Biochemist: A binder at this site has to satisfy the backbone of an exposed strand edge while covering the greasy sheet beside it. The target is a quercetin 2,3-dioxygenase C-terminal cupin domain-containing protein from Flavobacteriia.

Its sequence: MHNDLALDVITFKVANSYKTNYETKENDSNKLIHRAYFKSNVLIVSDAISKDYSQIDTFVIYICTEVFVKVLLENKEYELAMGETILIPASIKKLELVPEKKSKLLEVYL

The starting 91-residue minibinder: MSDEEFKNEVVIFNPDSDDPEALAKLVRAILAIFENNGALDEELKARGEKFLPDDPEVSDFKDPKVRKKGLEFLNYVMEVLYEEALKRSSS

The predicted pose of the binder on its target:
């Protein structure tokens, strides 16, 4: 039985389904939870997005909640599929998010 | 816990894979956010202590029991994030 790891995948999908229809802007970070010391946003990625985290001195986490997105950084390409999490280290300040079709990410930092 | 190990390395975690090192790095990064930057919610800290040994190291995740607790911690963090979002949409 593969339920321990499969349960965690199911839980990520259930957590994603808690999102209701908020007014959101495509290709922009839409505020989800902002506290003094950590922030989370929703991104609906329909076109290539450039990100610049020069004003942040910590890492950034993306969680792909729909489809997949390519993450381009430092001449490398990572594919982030639905259910996967990528940690962008603090030393990397600039990256691009490139979809093939409309995708969703959670963006978490600080 | 030192945040220096997270400054130079991209980590990808796939929950369907058995990758103890990736899981450990992700869990440690989240704990660092909550402890070292003054962002620790007391509820999240208490729950993290319940799920994980104090200051867990990457090598601890070679133990499947520690990996299971790490996944439970990640699920809990995600639930808290979405519960907070629901509260804000209700107010």
């Amino acid at each position: 039985m593969h339920n321990d790891l499969a349960l965690d995948v199911i839980t990520f999908k259930v957590a994603n389904s808690y999102k209701t229809n908020y007014e959101t802007k495509e290709n922009d970070s839409n505020k989800l939870i902002h506290r003094a010391y950590f922030k989370s946003n929703v991104l609906i990625v329909s076109d290539a997005i450039s990100k610049d985290y020069s004003q942040i001195d910590t890492f950034v986490i993306y969680i792909c909640t729909e489809v997949f997105v390519k993450v381009l950084l430092e001449n490398k390409e990572y594919e982030l599929a639905m259910g996967e999490t990528i940690l962008i280290p603090a030393s990397i300040k600039k990256l691009e998010l490139v979809p093939e079709k409309k995708s969703k990410l959670l963006e978490v930092y600080l | 816990m030192s945040d220096e190990e997270f400054k130079n390395e991209v980590v990808i975690f796939n929950p369907d894979s058995d990758d103890p090192e990736a899981l450990a790095k992700l869990v440690r990064a989240i704990l660092a956010i909550f402890e070292n930057n003054g962002a620790l919610d007391e509820e999240l800290k208490a729950r993290g202590e319940k799920f994980l040994p104090d200051d867990p190291e990457v090598s601890d995740f070679k133990d499947p029991k520690v990996r299971k607790k790490g996944l439970e911690f990640l699920n809990y963090v995600m639930e808290v994030l979405y519960e907070e979002a629901l509260k804000r949409s209700s107010s």

How do they meet?

Structural biologist: Binder V11 and F13 pair through their backbones with target L87 and T85, while the binder's first and fourth helices cover nearby surface. All structures and binding effects here are computed, with nothing measured.

Biochemist: That design is our first template. On its fourth helix, Y82 touches target A15, Y18 and L106, while E84 meets target I33 and forms a salt bridge with R35. If we swap in Y82W/E84V, does the binder hold on any differently?

Structural biologist: Not really; predicted binding is similar, so the template stays. The binder shifts, W82 only grazes target T65 and L106, and V84 still meets target I33. The salt bridge seems dispensable.

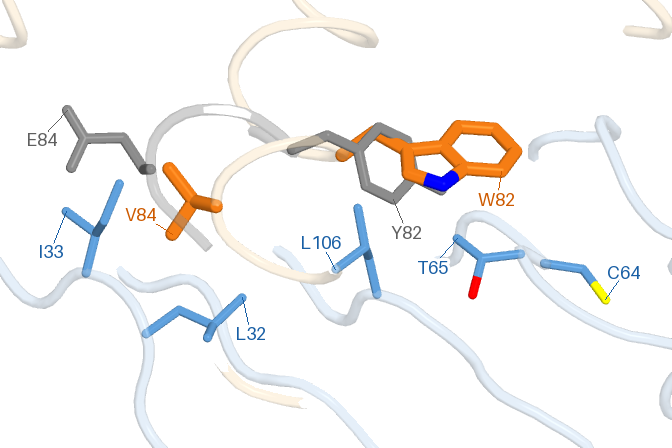
Y82W/E84V, with old side chains gray, new ones orange, and target residues including I33, T65 and L106 blue. These views use one predicted model apiece and draw its polar contacts as dashes; a bond that most other predictions lack is treated as absent in the text.

Biochemist: Binder loop residue K7 hydrogen-bonds through its backbone to target S91, and strand residue I12 rests against target Y78 and I86. What would you anticipate from K7R/I12L?

Structural biologist: A predicted improvement, making this the template. R7 keeps those bonds, contacts target A90 and forms a salt bridge with target D57. L12 retains target I86, and binder F6 gains a backbone bond to A90. Arginine's reach toward the carboxylate may help, though neither change is isolated.

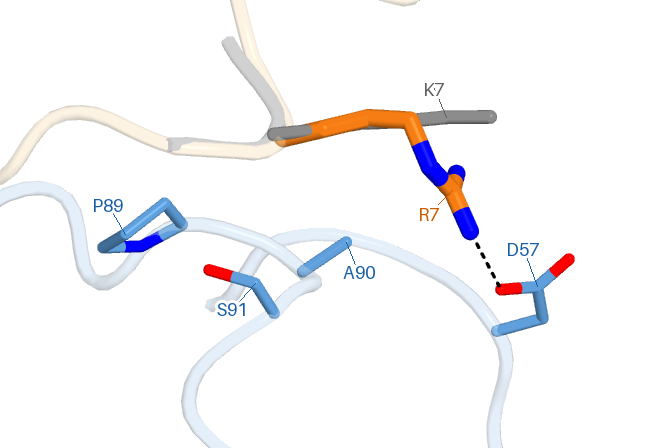
K7R beside target D57, A90 and S91.

Biochemist: Besides that R7 network, first-helix L26 and N37 touch target T85 and Y37, respectively. Does R7S/L26Y/N37Q cost us anything?

Structural biologist: Yes, predicted binding falls sharply, and the candidate cannot be placed reliably. Serine cannot form the salt bridge, and the larger helix residues may crowd the interface.

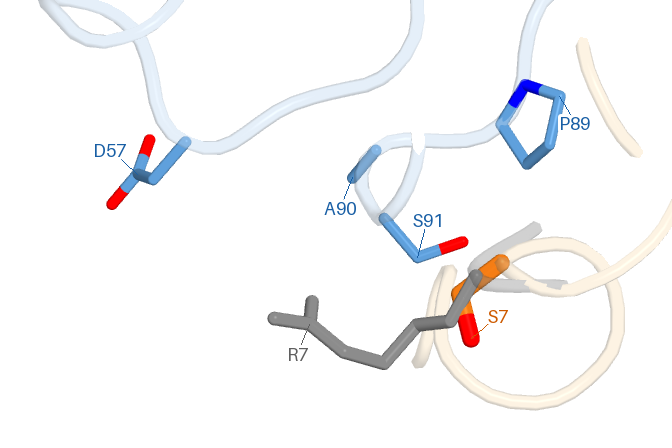
R7S near target D57, A90 and S91.

Biochemist: Binder loop residue E9 skims target L87 and P89, first-helix A29 touches target F59, and fourth-helix N75 hydrogen-bonds to target T11. How does E9P/A29L/N75D look?

Structural biologist: Very poor in the prediction, with no trustworthy arrangement to inspect. Proline could distort the approach to the strand, or leucine could overfill alanine's space.

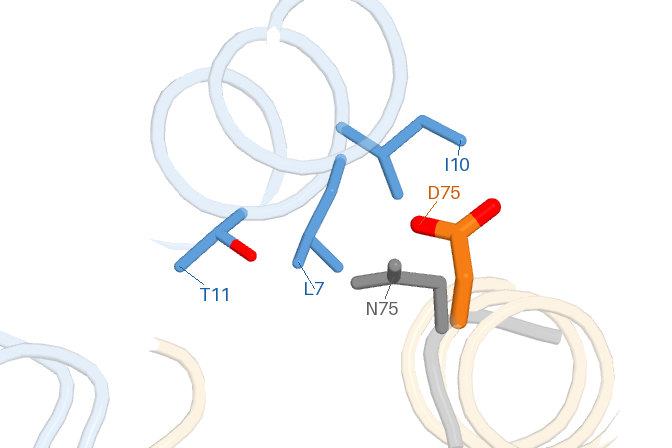
N75D with target L7, I10 and T11.

Biochemist: Binder loop residue F6 contacts target F59 and A90. Fourth-helix M78, E84 and A85 meet target I63, I33 and L32, respectively. Is F6I/M78W/E84W/A85V worse than the template?

Structural biologist: Yes, it is predicted to be worse. W78 keeps target I63, W84 adds target R35 and F38, and V85 adds target I33, but binder I6 has no lasting contact. Losing the aromatic anchor may outweigh the extra helix packing.

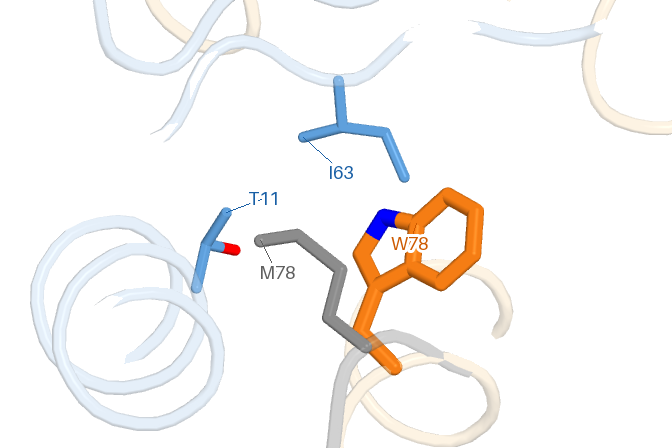
M78W beside target T11 and I63.

Biochemist: Binder L26 and N37 still touch target T85 and Y37, while fourth-helix K68 has no regular partner. With L26E/N37W/K68H, does the binder hold on differently?

Structural biologist: Yes, its modelled hold is far weaker, and its placement is uncertain. A carboxylate at a packing position and a bulky indole at 37 are both plausible liabilities.

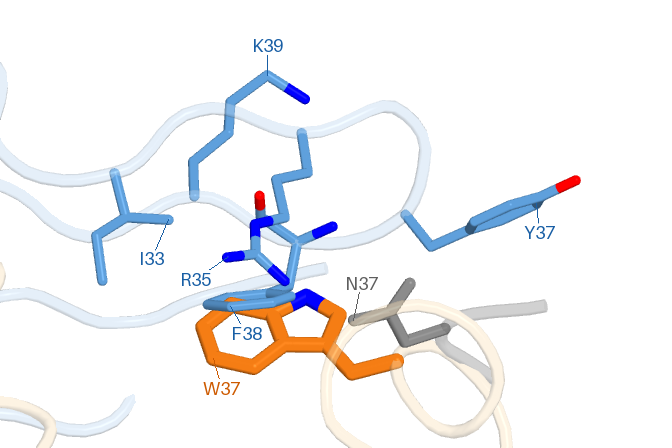
N37W near target R35, Y37 and F38.

Biochemist: First-helix N36 brushes target Y37, and binder N75 bonds to target T11. What would you expect from N36K/N75R?

Structural biologist: Essentially no predicted change, so we keep the template. In a shifted pose, K36 grazes target L110, R75 finds no stable partner, and binder A85 leaves target L32. The T11 bond appears inessential.

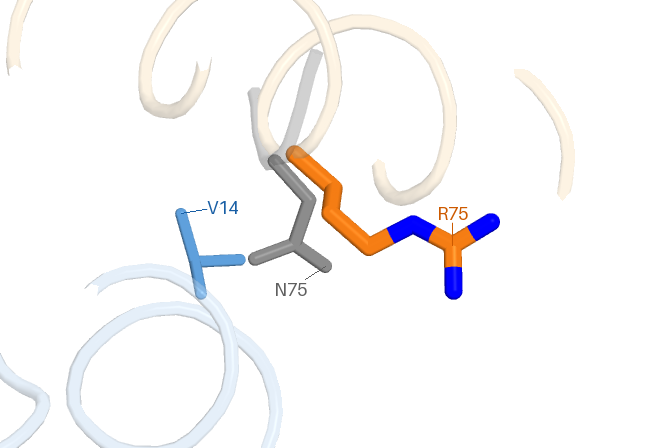
N75R with target V14.

Biochemist: Binder E9 lightly contacts target L87 and P89, and A85 sits against target L32. Does E9I/A85W cost us binding?

Structural biologist: Yes, a great deal in the prediction, leaving no dependable pose. Tryptophan may be too large for alanine's place, although losing the polar loop residue could also matter.

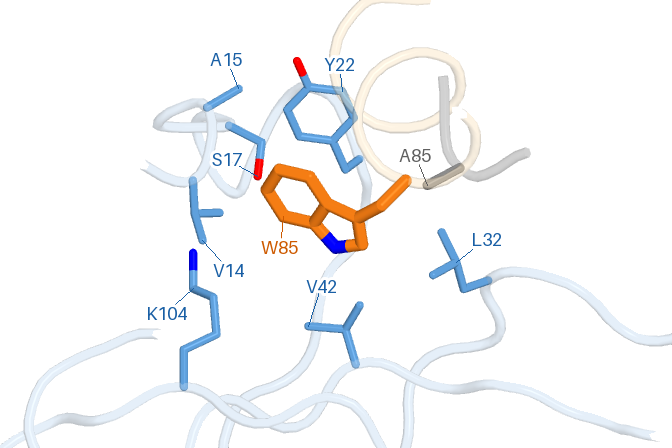
A85W among target Y22, L32, V42 and K104.

Biochemist: Binder loop residue P15 touches target G83. On the fourth helix, L86 has no steady partner, while A85 and R88 meet target L32, with R88 bonding to its backbone. How does P15D/A85V/L86T/R88Q look?

Structural biologist: Poor; computed binding deteriorates. Q88 preserves arginine's contacts, V85 adds target Y18, and T86 stays unengaged. D15 loses G83 and only skims target L7, so proline's packing or rigidity may be missed.

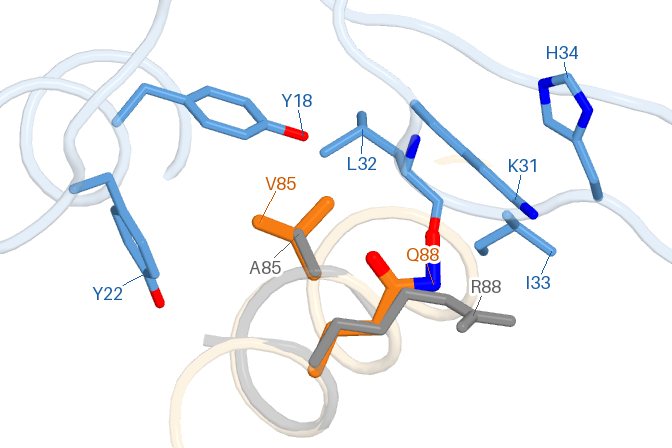
R88Q/A85V near target Y18 and L32.

Biochemist: Binder loop residue N14 contacts and hydrogen-bonds to target E84, N37 leans on target Y37, and Y82 now just brushes target Y18. Is N14S/N37G/Y82M worse than the template?

Structural biologist: No, it is predicted to be better and becomes the template. S14 keeps the bond, G37 has no persistent contact, and M82 settles against target T65 and L106. The binder shifts, with gains including L26 against target L87. Flexible methionine and less bulk at 37 may allow closer seating.

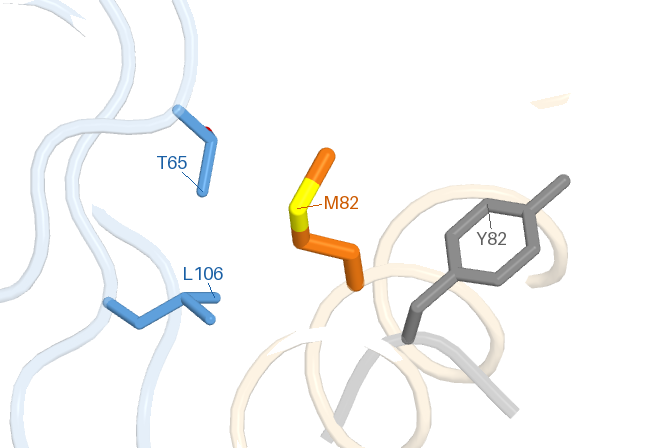
Y82M beside target T65 and L106.

Biochemist: Binder F6 now covers target F59 and L87 and bonds to A90's backbone. Binder E35, in the first helix, and terminal S91 lack stable contacts. Does F6W/E35S/S91N alter the hold?

Structural biologist: Yes, the predicted hold weakens. S35 and N91 remain unengaged. W6 keeps the packing but loses the backbone bond, and binder M1, N8 and L26 lose contacts as the pose moves. The larger ring may displace the loop.

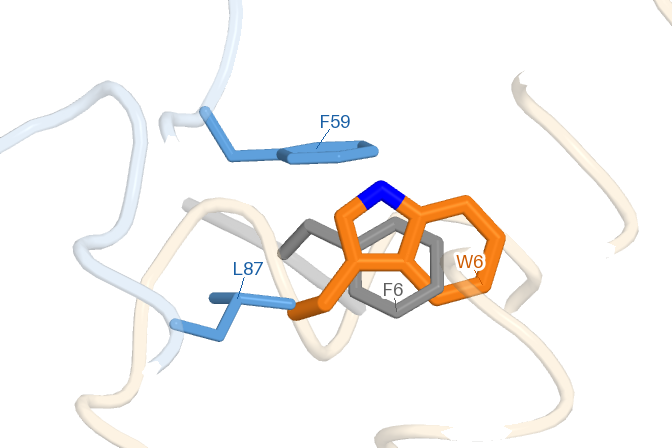
F6W with target F59 and L87.

Biochemist: On the fourth helix, V80 has no consistent target contact, and S89's backbone bonds to target Y22. What would you anticipate from V80L/S89P?

Structural biologist: About the same computed binding, so neither is kept. The pose shifts, L80 stays unengaged, and P89 merely grazes Y22. That bond near the helix end probably contributes little.

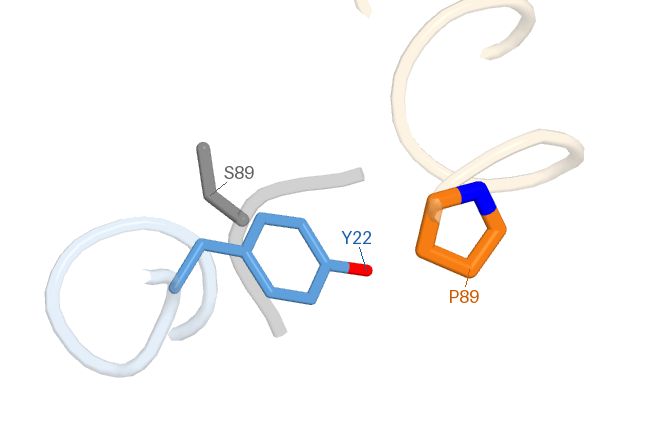
S89P beside target Y22.

Biochemist: Binder N36 brushes target Y37, while fourth-helix M78 and L81 rest on target I63 and L106. Does N36K/M78Q/L81F cost us anything?

Structural biologist: No, it gains predicted binding and becomes the template. K36 lies against target L110, Q78 retains I63, and F81 covers target F38 and V108, its backbone bonding to S40. The repositioned helix also brings binder E84 to target F38, and binder A85 to target S40 and N41. The phenyl ring plausibly suits this hydrophobic patch, but its contribution isn't isolated.

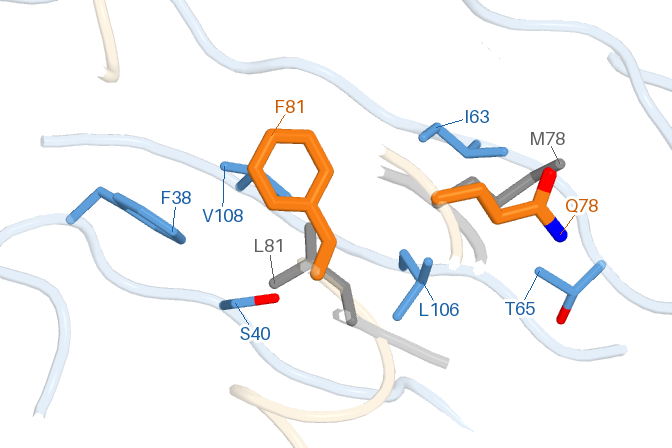
L81F/M78Q among target F38, S40, I63 and V108.

Biochemist: On the binder strand, L12 touches target I86 and F13 pairs with T85. First-helix F34 meets target F38, and G37 skims target Y37, F38 and L110. How does L12F/F13H/F34Y/G37R look?

Structural biologist: Very poor; modelled binding drops steeply, with no credible placement. Arginine may not fit at 37, echoing the glutamine and tryptophan candidates, though the other changes could also disrupt packing.

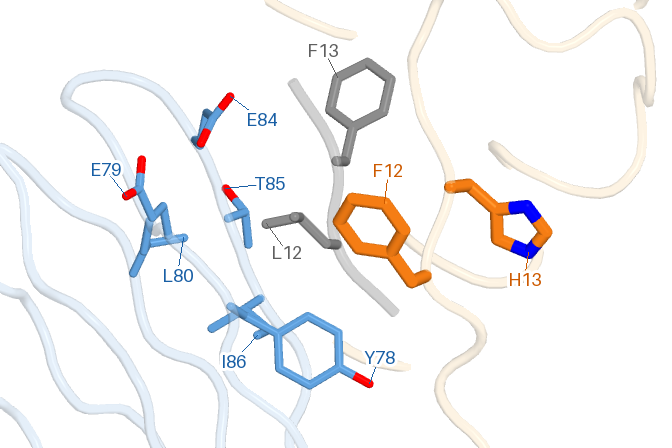
L12F/F13H near target Y78, T85 and I86.

Biochemist: Binder D16 in the loop, A32 in the first helix and N75 lack steady partners. R88 bonds to the backbone of target A36 and F38 and touches K39. Is D16R/A32Y/N75E/R88Q worse than the template?

Structural biologist: No, it is predicted to bind better, and we carry it forward. R16 forms a salt bridge with target E84, Y32 covers target F59 and L110, and Q88 bonds to the backbone of target F38 and S40. E75 remains unengaged. Recruiting two idle positions may explain the gain; R88Q also appears in a poorer candidate.

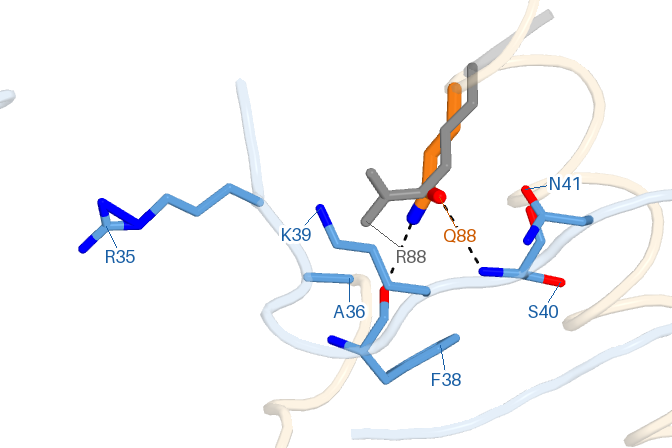
R88Q beside target A36, F38, K39 and S40.

Biochemist: Binder F34 touches target F38, F81 contacts target F38, S40, I63 and V108, and A85 meets target S40 and N41. With F34G/F81H/A85Q, does the binder hold on differently?

Structural biologist: Yes, it loses much of its predicted hold. G34 loses contact, H81 moves to target L106, and Q85 only brushes target L32, V42 and K104. Binder Q78 and M82 lose packing too. Removing both phenyl rings from around F38 probably unseats the helices, and bulk at 85 may contribute.

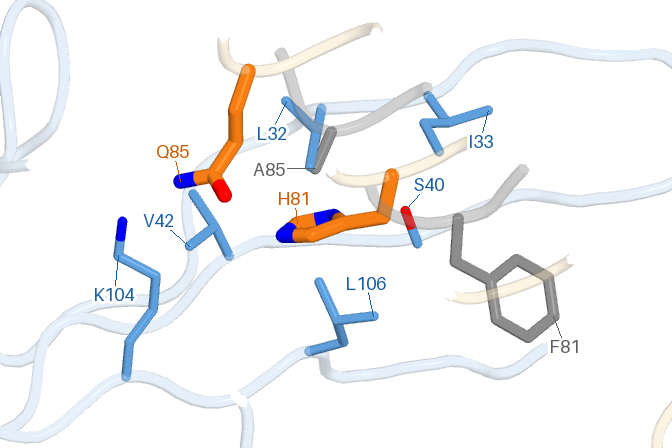
F81H/A85Q among target L32, V42, K104 and L106.

Biochemist: Which design comes out best?

Structural biologist: The one carrying K7R/I12L, N14S/N37G/Y82M, N36K/M78Q/L81F and D16R/A32Y/N75E/R88Q. It is predicted to bind far better than the start, with a confidently modelled interface.

Its sequence: MSDEEFRNEVVLFSPRSDDPEALAKLVRAILYIFEKGGALDEELKARGEKFLPDDPEVSDFKDPKVRKKGLEFLEYVQEVFMEEALKQSSS

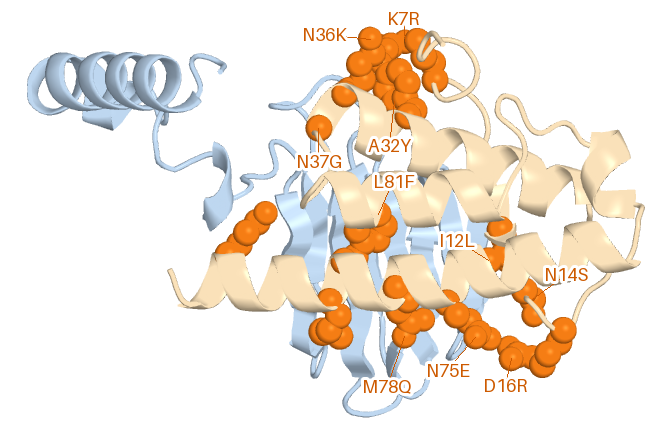
The final complex, with the target pale blue, the binder pale orange and side chains differing from the start as orange spheres.

Biochemist: So what does this target want from a binder?

Structural biologist: The predictions favor backbone pairing through binder positions 11 and 13, flanked by arginines at 7 and 16 that reach target D57 and E84. They favor hydrophobic cover for the sheet: binder F6 and Y32 over target F59, binder I33, F34 and F81 around target F38, and flexible M82 against target V42 and L106. Glutamine serves at 78 for packing and at 88 for bonding to the target backbone.

Binder positions 29, 37 and 85 seem best kept small. The predictions discourage replacing binder F6 or P15, putting charge or extra bulk at 26, and stripping the phenyl rings from 34 and 81. Because the changes come in groups, each of these preferences is an inference.